# Side-chain choices in a minibinder against arsenate reductase

The target was arsenate reductase from Pseudomonadota, an enzyme that converts arsenate to arsenite. The site on its surface combined several strands, their neighboring loops and one side of a helix.

Target sequence: MDVIIYHNPQCGTSRNTLAMIRNAGVEPHVIEYLKCPPSRALLIDLIRRAGLTPRQVLREKGTPYHELGLADPALSDDALVDAMMAHPILINRPLVVSPKGVRLCRPSERVLDLLPPQQGEFRKEDGERVVDADGRQVSPQPVTAQPAAT

Starting minibinder, 70 residues: MSLEEILEELRERFKLTEEQYRAFKIVVTARYRGEVEKFEIQYDTITDHLKIHMPELFRRVMASYEELVR

Predicted complex (target, then binder):
């Protein structure tokens, strides 16, 4: 299975996503998009295939988002994409491409549906268990890891 | 030449790193099998990366591929 990750090694979500790909027995193609951004045309296609708009892919915290006036809701999608091309830090992460689809894996557990079965327990860097020893996700809802009724 | 022989020749001729080899394996396999249309986004993603950020390597490897399969 060929998996590509647009990775930021300084981002915990991106690192946890990469580690889950590897726990599925897959060595992904790792693209550090801050050094090697996609072309404009490909970025647009990836956003569309992820089921998102450019505004939904914009990263606000830790970027020049406000200095560039990107909070203005009247800005066109093209203006937002132009900003991302000029400042790749504005592209939220990680975007993952697999035969099963394109997804912005925030939270990182969203990657699991793009992969073969996990090959054992997985814990995030902070110790949170996401996948049990049988390769099953601990919770089907990444936002709330605990079962509602147990 | 078989796909495996082509891939090994390209890897050795161009001294591809593990990452480069895996990237070119996607592109070459798709072209060799005539399956480019079949999984276009992975092919397009890797091809975009290679063409934009390693254009000389991409050009040379793919030219050698075309010679090997003629």
């Amino acid at each position: 299975m060929d998996v590509i990750i647009y990775h930021n090694p300084q981002c915990g979500t991106s690192r946890n996503t990469l580690a889950m790909i590897r726990n599925a027995g897959v060595e992904p193609h790792v693209i550090e998009y801050l050094k090697c951004p996609p072309s404009r045309a490909l970025l647009i296609d990836l956003i569309r295939r992820a089921g998102l708009t450019p505004r939904q892919v914009l990263r606000e915290k830790g970027t020049p988002y406000h200095e560039l006036g990107l909070a203005d809701p009247a800005l066109s999608d093209d203006a937002l994409v132009d900003a991302m091309m000029a400042h790749p830090i504005l592209i939220n992460r990680p975007l993952v491409v697999s035969p099963k689809g394109v997804r912005l894996c925030r939270p990182s557990e969203r990657v699991l549906d793009l992969l073969p079965p996990q090959q054992g327990e997985f814990r995030k860097e902070d110790g949170e268990r996401v996948v049990d020893a049988d390769g099953r996700q601990v919770s089907p809802q990444p936002v709330t890891a605990q079962p509602a009724a147990t | 030449m078989s796909l495996e022989e082509i891939l090994e020749e390209l890897r050795e001729r161009f001294k591809l790193t593990e990452e480069q080899y895996r990237a070119f394996k996607i592109v070459v396999t798709a072209r060799y099998r005539g399956e480019v249309e079949k999984f276009e986004i992975q092919y397009d993603t890797i091809t975009d990366h290679l063409k934009i950020h390693m254009p000389e390597l991409f050009r040379r490897v793919m030219a050698s591929y075309e010679e090997l399969v003629r």

The target's strands contributed residues such as I4, Y6, H29, I31 and V97, a loop supplied K35 through S39, and the helix presented L42, D45, L46 and R49. The binder faced this site with its second and third helices.

All structures and binding effects described here were predicted by computation, and none was measured in a laboratory. Each variant was made from the best design so far, called the template, and compared with it.

## 1. A23->L and D48->W

Binder A23, in the second helix, only grazed target H29. Binder D48, in the third, hydrogen-bonded to the side chain and backbone of target S39 and rested against L42. With leucine and tryptophan in their places, predicted affinity came out far behind the template's.

The variant could not be placed reliably on the target. Losing the S39 bonds may have mattered, but either substitution could have been responsible.

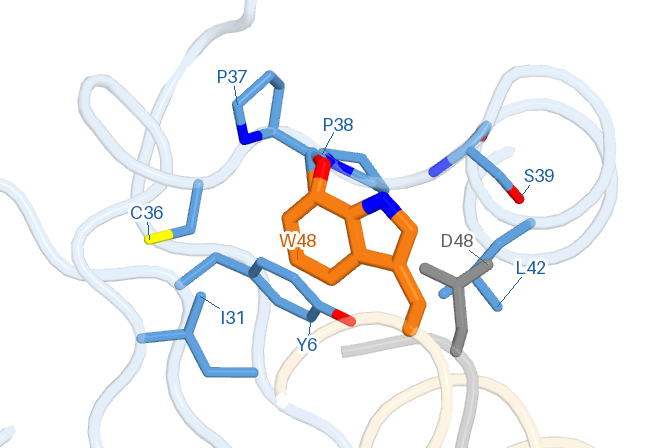
Binder D48->W near target P38, S39 and L42, with the old side chain in gray, the new one in orange and target residues in blue. Each close-up shows one of several predicted models, with close polar atoms joined by dashes; the text follows the consensus of the predictions, so the two can differ.

## 2. D48->H

Here binder D48, the partner of target S39 and L42, was changed on its own, to histidine. The variant's modelled binding was judged far worse than the template's.

No dependable bound structure emerged. Aspartate can accept hydrogen bonds from a serine hydroxyl and a backbone NH together, and histidine probably could not reproduce that geometry.

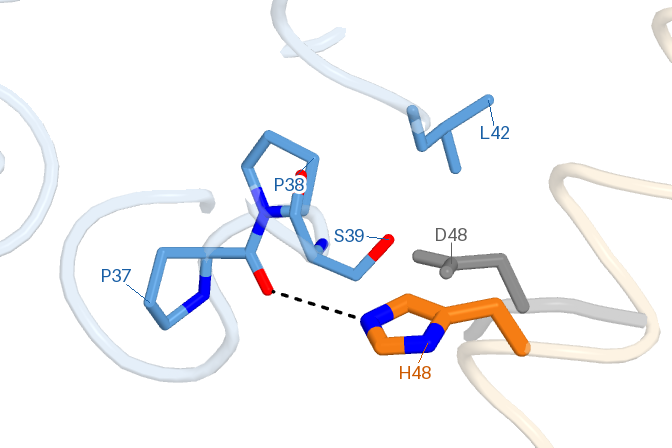
Binder D48->H beside target P37, P38, S39 and L42.

## 3. D44->N and H53->V

In the binder's third helix, D44 sat near the like charge of target D45, while H53 touched target C36 and hydrogen-bonded to the backbone of P37. Relative to the template, changing them to asparagine and valine strengthened the predicted association, and this variant became the template.

Binder N44 just brushed target L42, and V53 kept the C36 contact without the hydrogen bond. Relief of charge repulsion is a plausible explanation, since asparagine is a neutral counterpart of aspartate, though neither substitution was tested alone.

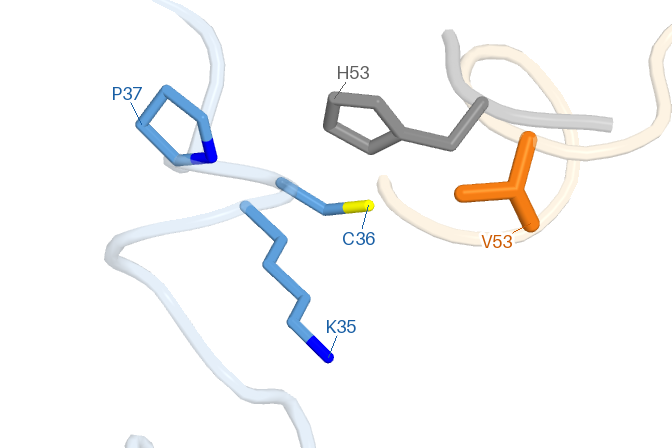
Binder H53->V beside target K35, C36 and P37.

## 4. E19->Y

Binder E19, in the second helix, scarcely reached target V30. Carrying tyrosine there, the binder was expected to attach more firmly, and the substitution was kept.

Y19 lay against target H29 and hydrogen-bonded both to it and to the backbone of V30. A ring tipped with a hydroxyl likely suited this strand because it offered a flat surface as well as a polar partner.

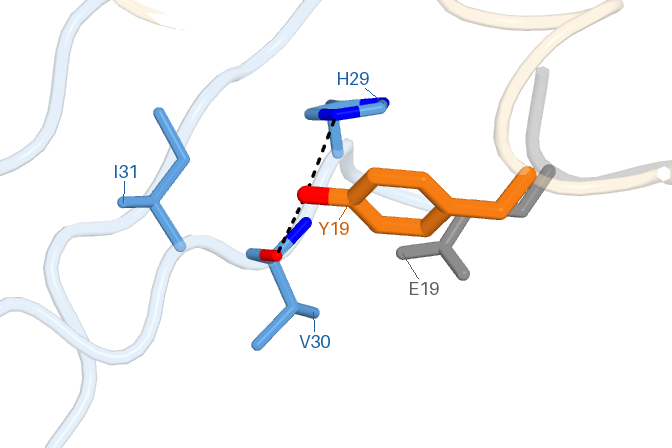
Binder E19->Y alongside target H29, V30 and I31.

## 5. R22->S and D48->N

Binder R22, in the second helix, hydrogen-bonded to the backbone of target P28, and binder D48 still held target S39 and L42. With serine and asparagine at these positions, computed binding was far weaker than the template's.

The binder's position was too uncertain for contacts to be read. Serine probably lacked arginine's reach, and asparagine trades one of aspartate's hydrogen-bond acceptors for a donor, but the two effects could not be separated.

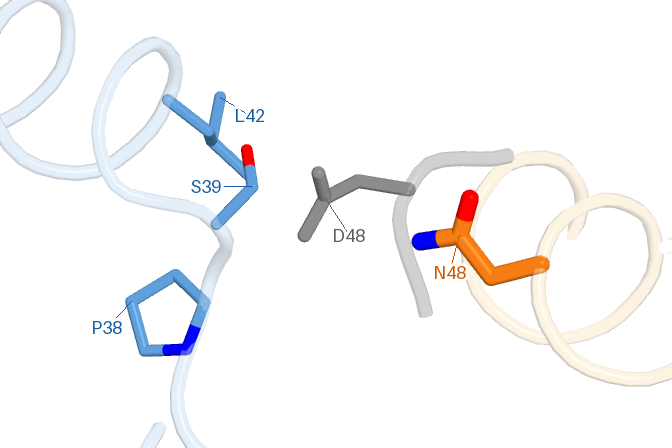
Binder D48->N near target P38, S39 and L42, with the variant laid onto the template's pose.

## 6. I46->N

Binder I46, in the third helix, nestled against target I4 and H29. The asparagine variant's predicted affinity fell far behind that of the template.

No convincing complex was found. Isoleucine probably covered a largely nonpolar patch on the target's strands, where an amide would have to shed water with little in return.

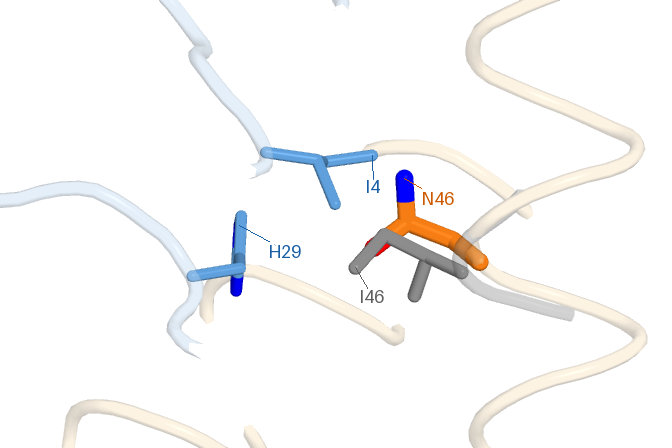
Binder I46->N facing target I4 and H29.

## 7. Y19->H and I41->A

Binder Y19 engaged target H29 and V30, while I41, in the third helix, contacted target L46, R49 and V97. With histidine and alanine substituted, modelled binding was judged about equivalent, so the template stayed.

H19 still touched target H29 but made neither hydrogen bond, and A41 reached only target R49. The contacts do not explain why these losses cost so little.

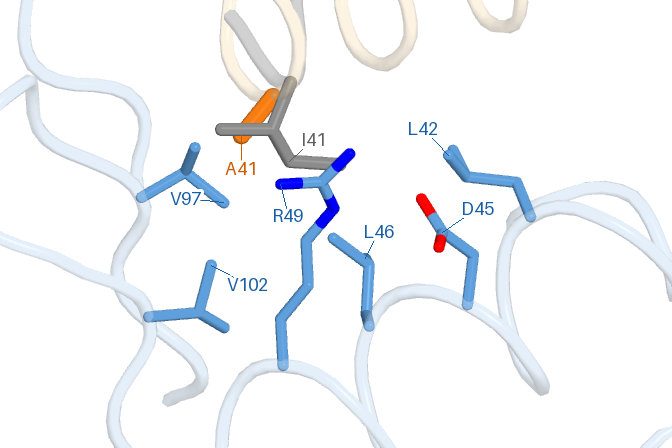
Binder I41->A with nearby target residues, including L46, R49 and V97.

## 8. D48->Y

Tyrosine replaced binder D48, which bonded to target S39 and leaned on L42. The predicted association was essentially unaltered, and the template kept its aspartate.

Y48 lost the hydrogen bonds but spread across target P38, S39 and L42. Other contacts shifted too: binder H49 gained a hydrogen bond to target Y6, binder R22 lost its bond to target P28, and binder Q42 traded target S98 and P99 for V97. The new contacts may have offset the losses, so a negative charge at binder position 48 was apparently not essential.

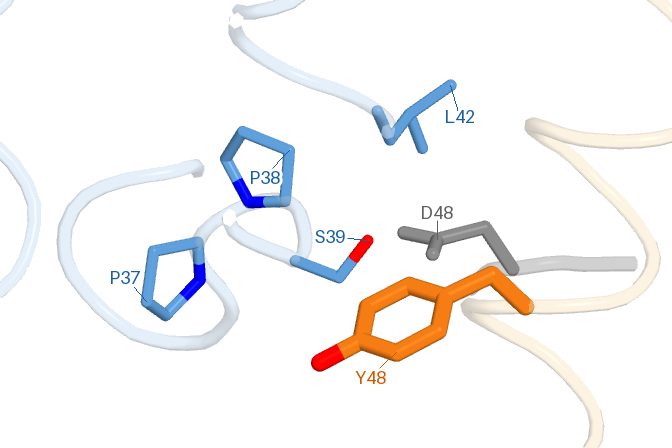
Binder D48->Y beside target P37, P38, S39 and L42.

## 9. H49->M

Binder H49, in the third helix, lay against target I31 and C36. Carrying methionine instead, the binder was expected to attach about as firmly, and the substitution was not adopted.

M49 kept both contacts and added target H29. Covering this surface seemed to matter more than having histidine's polar ring.

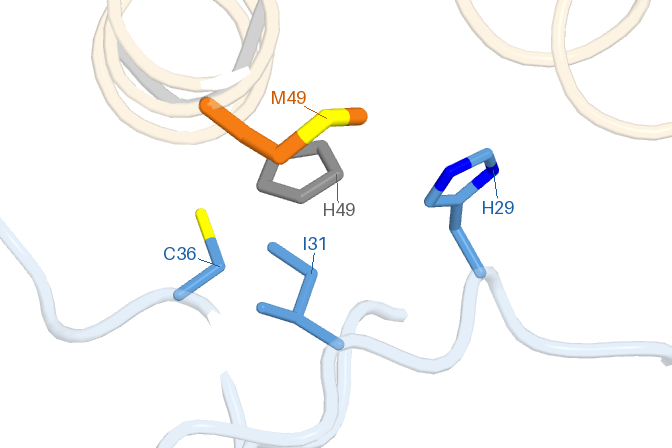
Binder H49->M near target H29, I31 and C36.

## 10. T45->Y

Binder T45, in the third helix, sat among target I4, Y6 and L42, where the strands met the helix. The tyrosine variant's computed binding was far weaker than the template's.

It yielded no trustworthy arrangement of the two proteins. Most likely, a space that accommodated threonine had no room for an aromatic ring.

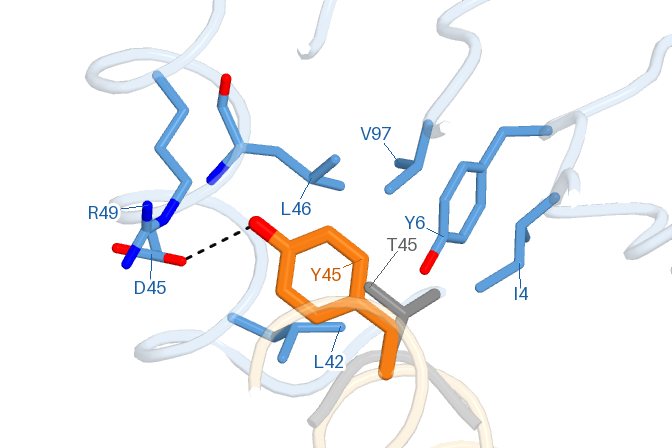
Binder T45->Y with target residues including I4, Y6, L42 and L46.

## 11. T45->M

The same binder threonine, touching target I4, Y6 and L42, was changed to flexible methionine. Set against the template, predicted affinity came out far behind.

M45 kept those neighbors and also reached target L46 and V97. Among other shifts, however, binder Y19 and R22 lost their hydrogen bonds to target H29 and P28, and binder F39 left target P99. The longer side chain probably disturbed the binder's seating, which would fit the tyrosine result.

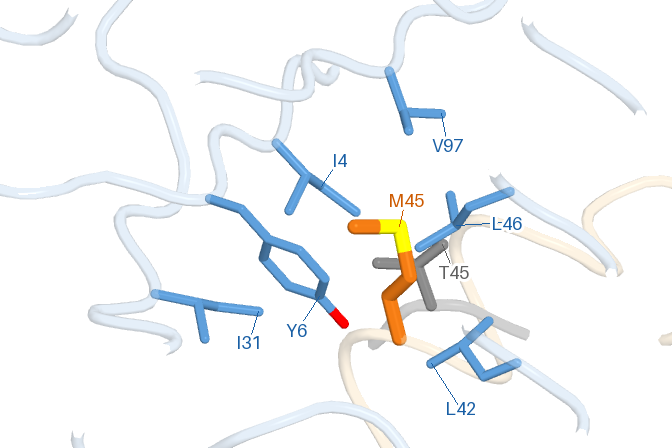
Binder T45->M among target I4, Y6, I31, L42, L46 and V97.

## 12. I41->W

Tryptophan replaced binder I41, which contacted target L46, R49 and V97. Modelled binding was judged worse than the template's.

W41 touched target D45, L46, R49 and V102, but the salt bridge between binder E40 and target R49 disappeared. The bulky ring may have disrupted that neighboring charge pair.

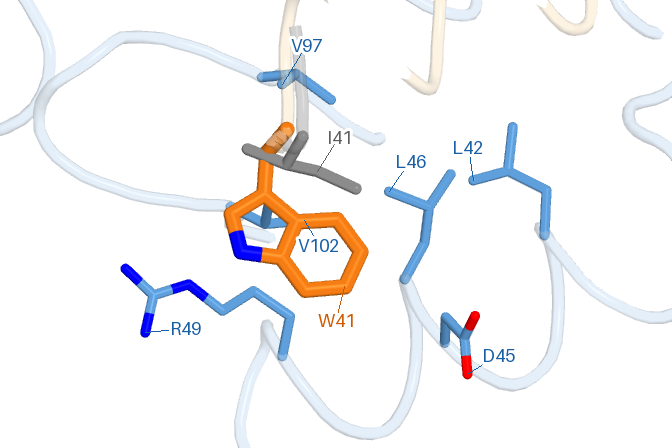
Binder I41->W with target residues including D45, L46, R49 and V102.

## 13. I52->N and V53->H

In the third helix, binder I52 rested on target P38 and S39, and binder V53 on target C36. Introducing asparagine at 52 and restoring histidine at 53 strengthened the predicted association, and both substitutions were carried forward.

N52 only skimmed target S39, while H53 kept the C36 contact and regained its hydrogen bond to the target P37 backbone. Binder D48 also settled against target S39. A better fit along this loop is a reasonable inference, although neither substitution can take sole credit.

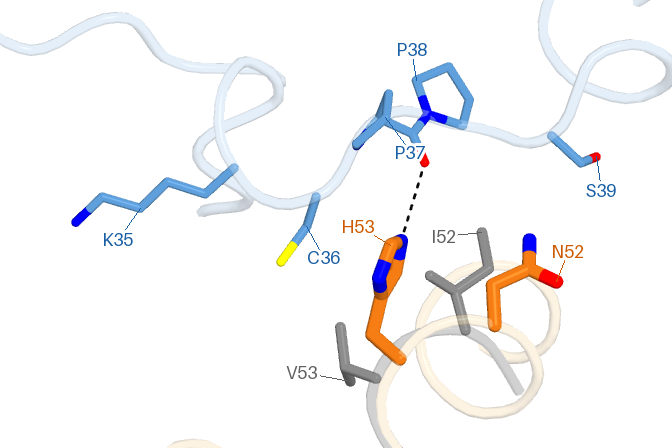
Binder I52->N and V53->H along the target loop from K35 to S39.

## 14. Y19->L and Q42->Y

Binder Y19 touched and hydrogen-bonded to target H29 and V30, while Q42, in the third helix, met target I4, S98 and P99. With leucine and tyrosine in their places, computed binding was far weaker than the template's.

L19 hardly reached target H29, Y42 lay instead against target D2, V3 and I4, and binder I26 lost touch with target D2. Variant 7 had tolerated losing Y19's hydrogen bonds, so that loss alone may not explain the result, and the change at binder position 42 could have contributed.

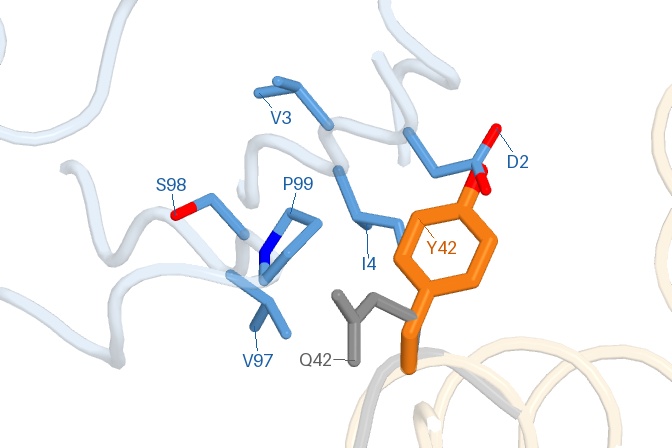
Binder Q42->Y near target D2, V3, I4, V97, S98 and P99.

## 15. N52->M

Binder N52, in only glancing contact with target S39, became methionine. Predicted affinity came out roughly even with that of the template, which was retained.

M52 made fuller contact with target S39, suggesting that extra nonpolar surface here was worth little.

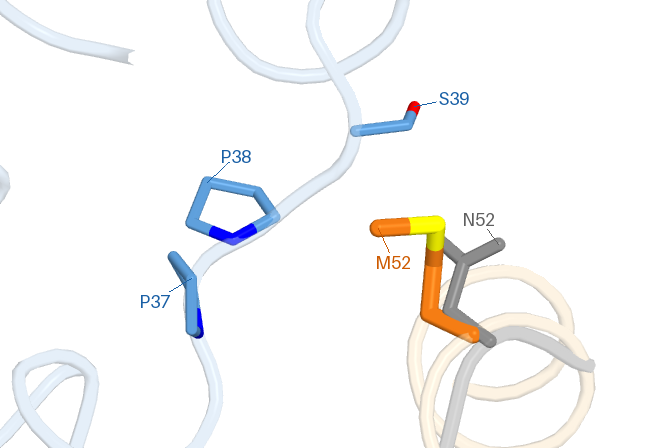
Binder N52->M beside target P37, P38 and S39.

## 16. I26->F

Binder I26, in the second helix, rested against target D2. The phenylalanine variant's modelled binding was judged better, and it became the template.

F26 still contacted target D2. Binder R22 gained contacts with target E27 and H29, while binder Y19 lost both its contact and its hydrogen bond with H29. The ring may have reseated the helix favorably, but this exchange does not clearly explain the gain.

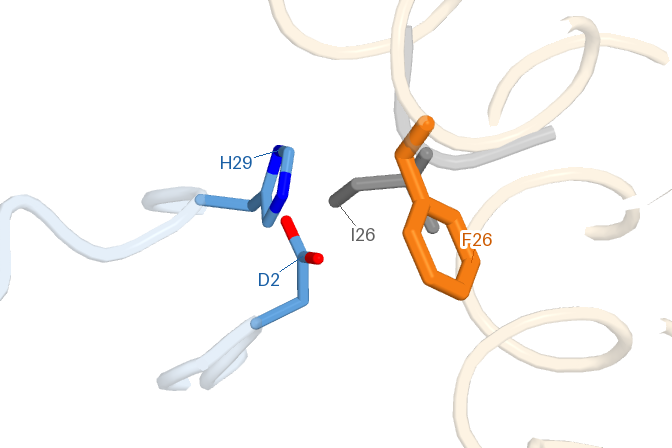
Binder I26->F near target D2 and H29.

## 17. I41->H and H53->W

Binder I41 touched target L46, R49 and V97, and binder H53 engaged target C36 and the P37 backbone. With histidine and tryptophan substituted, predicted binding was judged worse, and the template stood.

H41 touched and hydrogen-bonded to target R49 but left L46 and V97. W53 preserved the old contacts and also leaned on target P37. The salt bridge from binder E40 to target R49 was lost, as were the contacts of binder Y19 with target V30 and binder T45 with target L42. The broken bridge echoed I41->W, hinting that rings fit poorly at binder position 41, though W53 may share the blame.

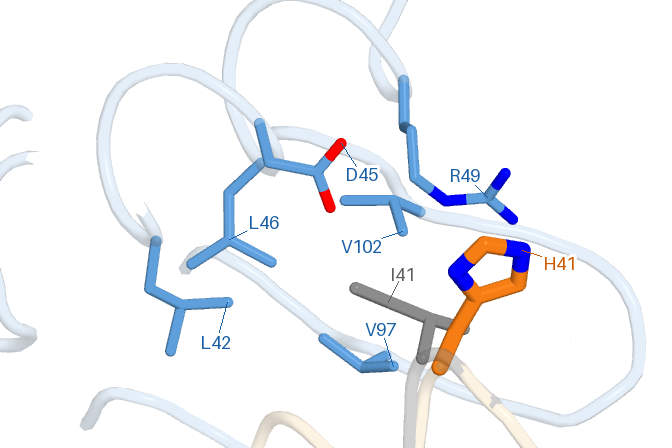
Binder I41->H with target residues including L46, R49 and V97.

## The best design and what the target wants

The best design overall was variant 16, predicted to bind far better than the start and with a confidently modelled interface. It carried E19->Y, I26->F, D44->N and I52->N, with position 53 back at histidine.

Final sequence: MSLEEILEELRERFKLTEYQYRAFKFVVTARYRGEVEKFEIQYNTITDHLKNHMPELFRRVMASYEELVR

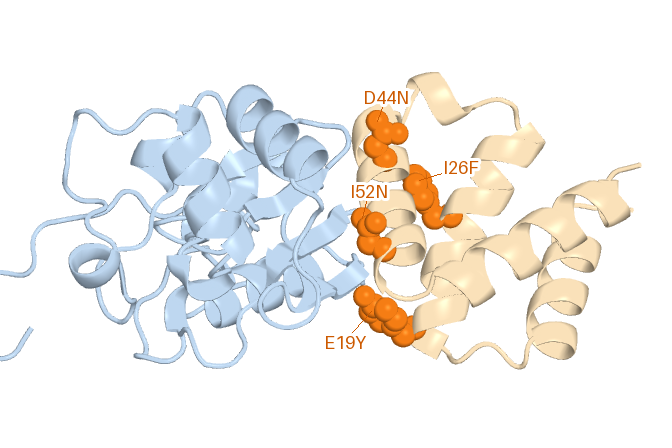
The final complex, with the target in pale blue, the binder in pale orange and side chains that differ from the start as orange spheres.

The predictions favor an interface built around the binder's third helix. They call for a compact residue like T45 against target I4, Y6 and L42, and a hydrophobic one like I46 against target I4 and H29. Binder position 48 is selective: aspartate hydrogen-bonded to target S39, and among the replacements tried only tyrosine matched it.

Around that core, the predictions favor keeping binder E40 paired with target R49, a modest nonpolar side chain at binder position 41, and glutamine at 42. Neutral N44 near target D45 and H53 bonding to the target loop are also reasonable choices, though their support came from paired substitutions. Binder positions 49 and 52 each tolerated methionine. On the second helix, the favored residues are aromatic Y19 and F26, with R22 reaching the target backbone.

The binder changes to avoid, on these predictions, are a large side chain at 45, a polar one like asparagine at 46, histidine and possibly tryptophan or asparagine at 48, and rings at 41 that come at the cost of the neighboring salt bridge.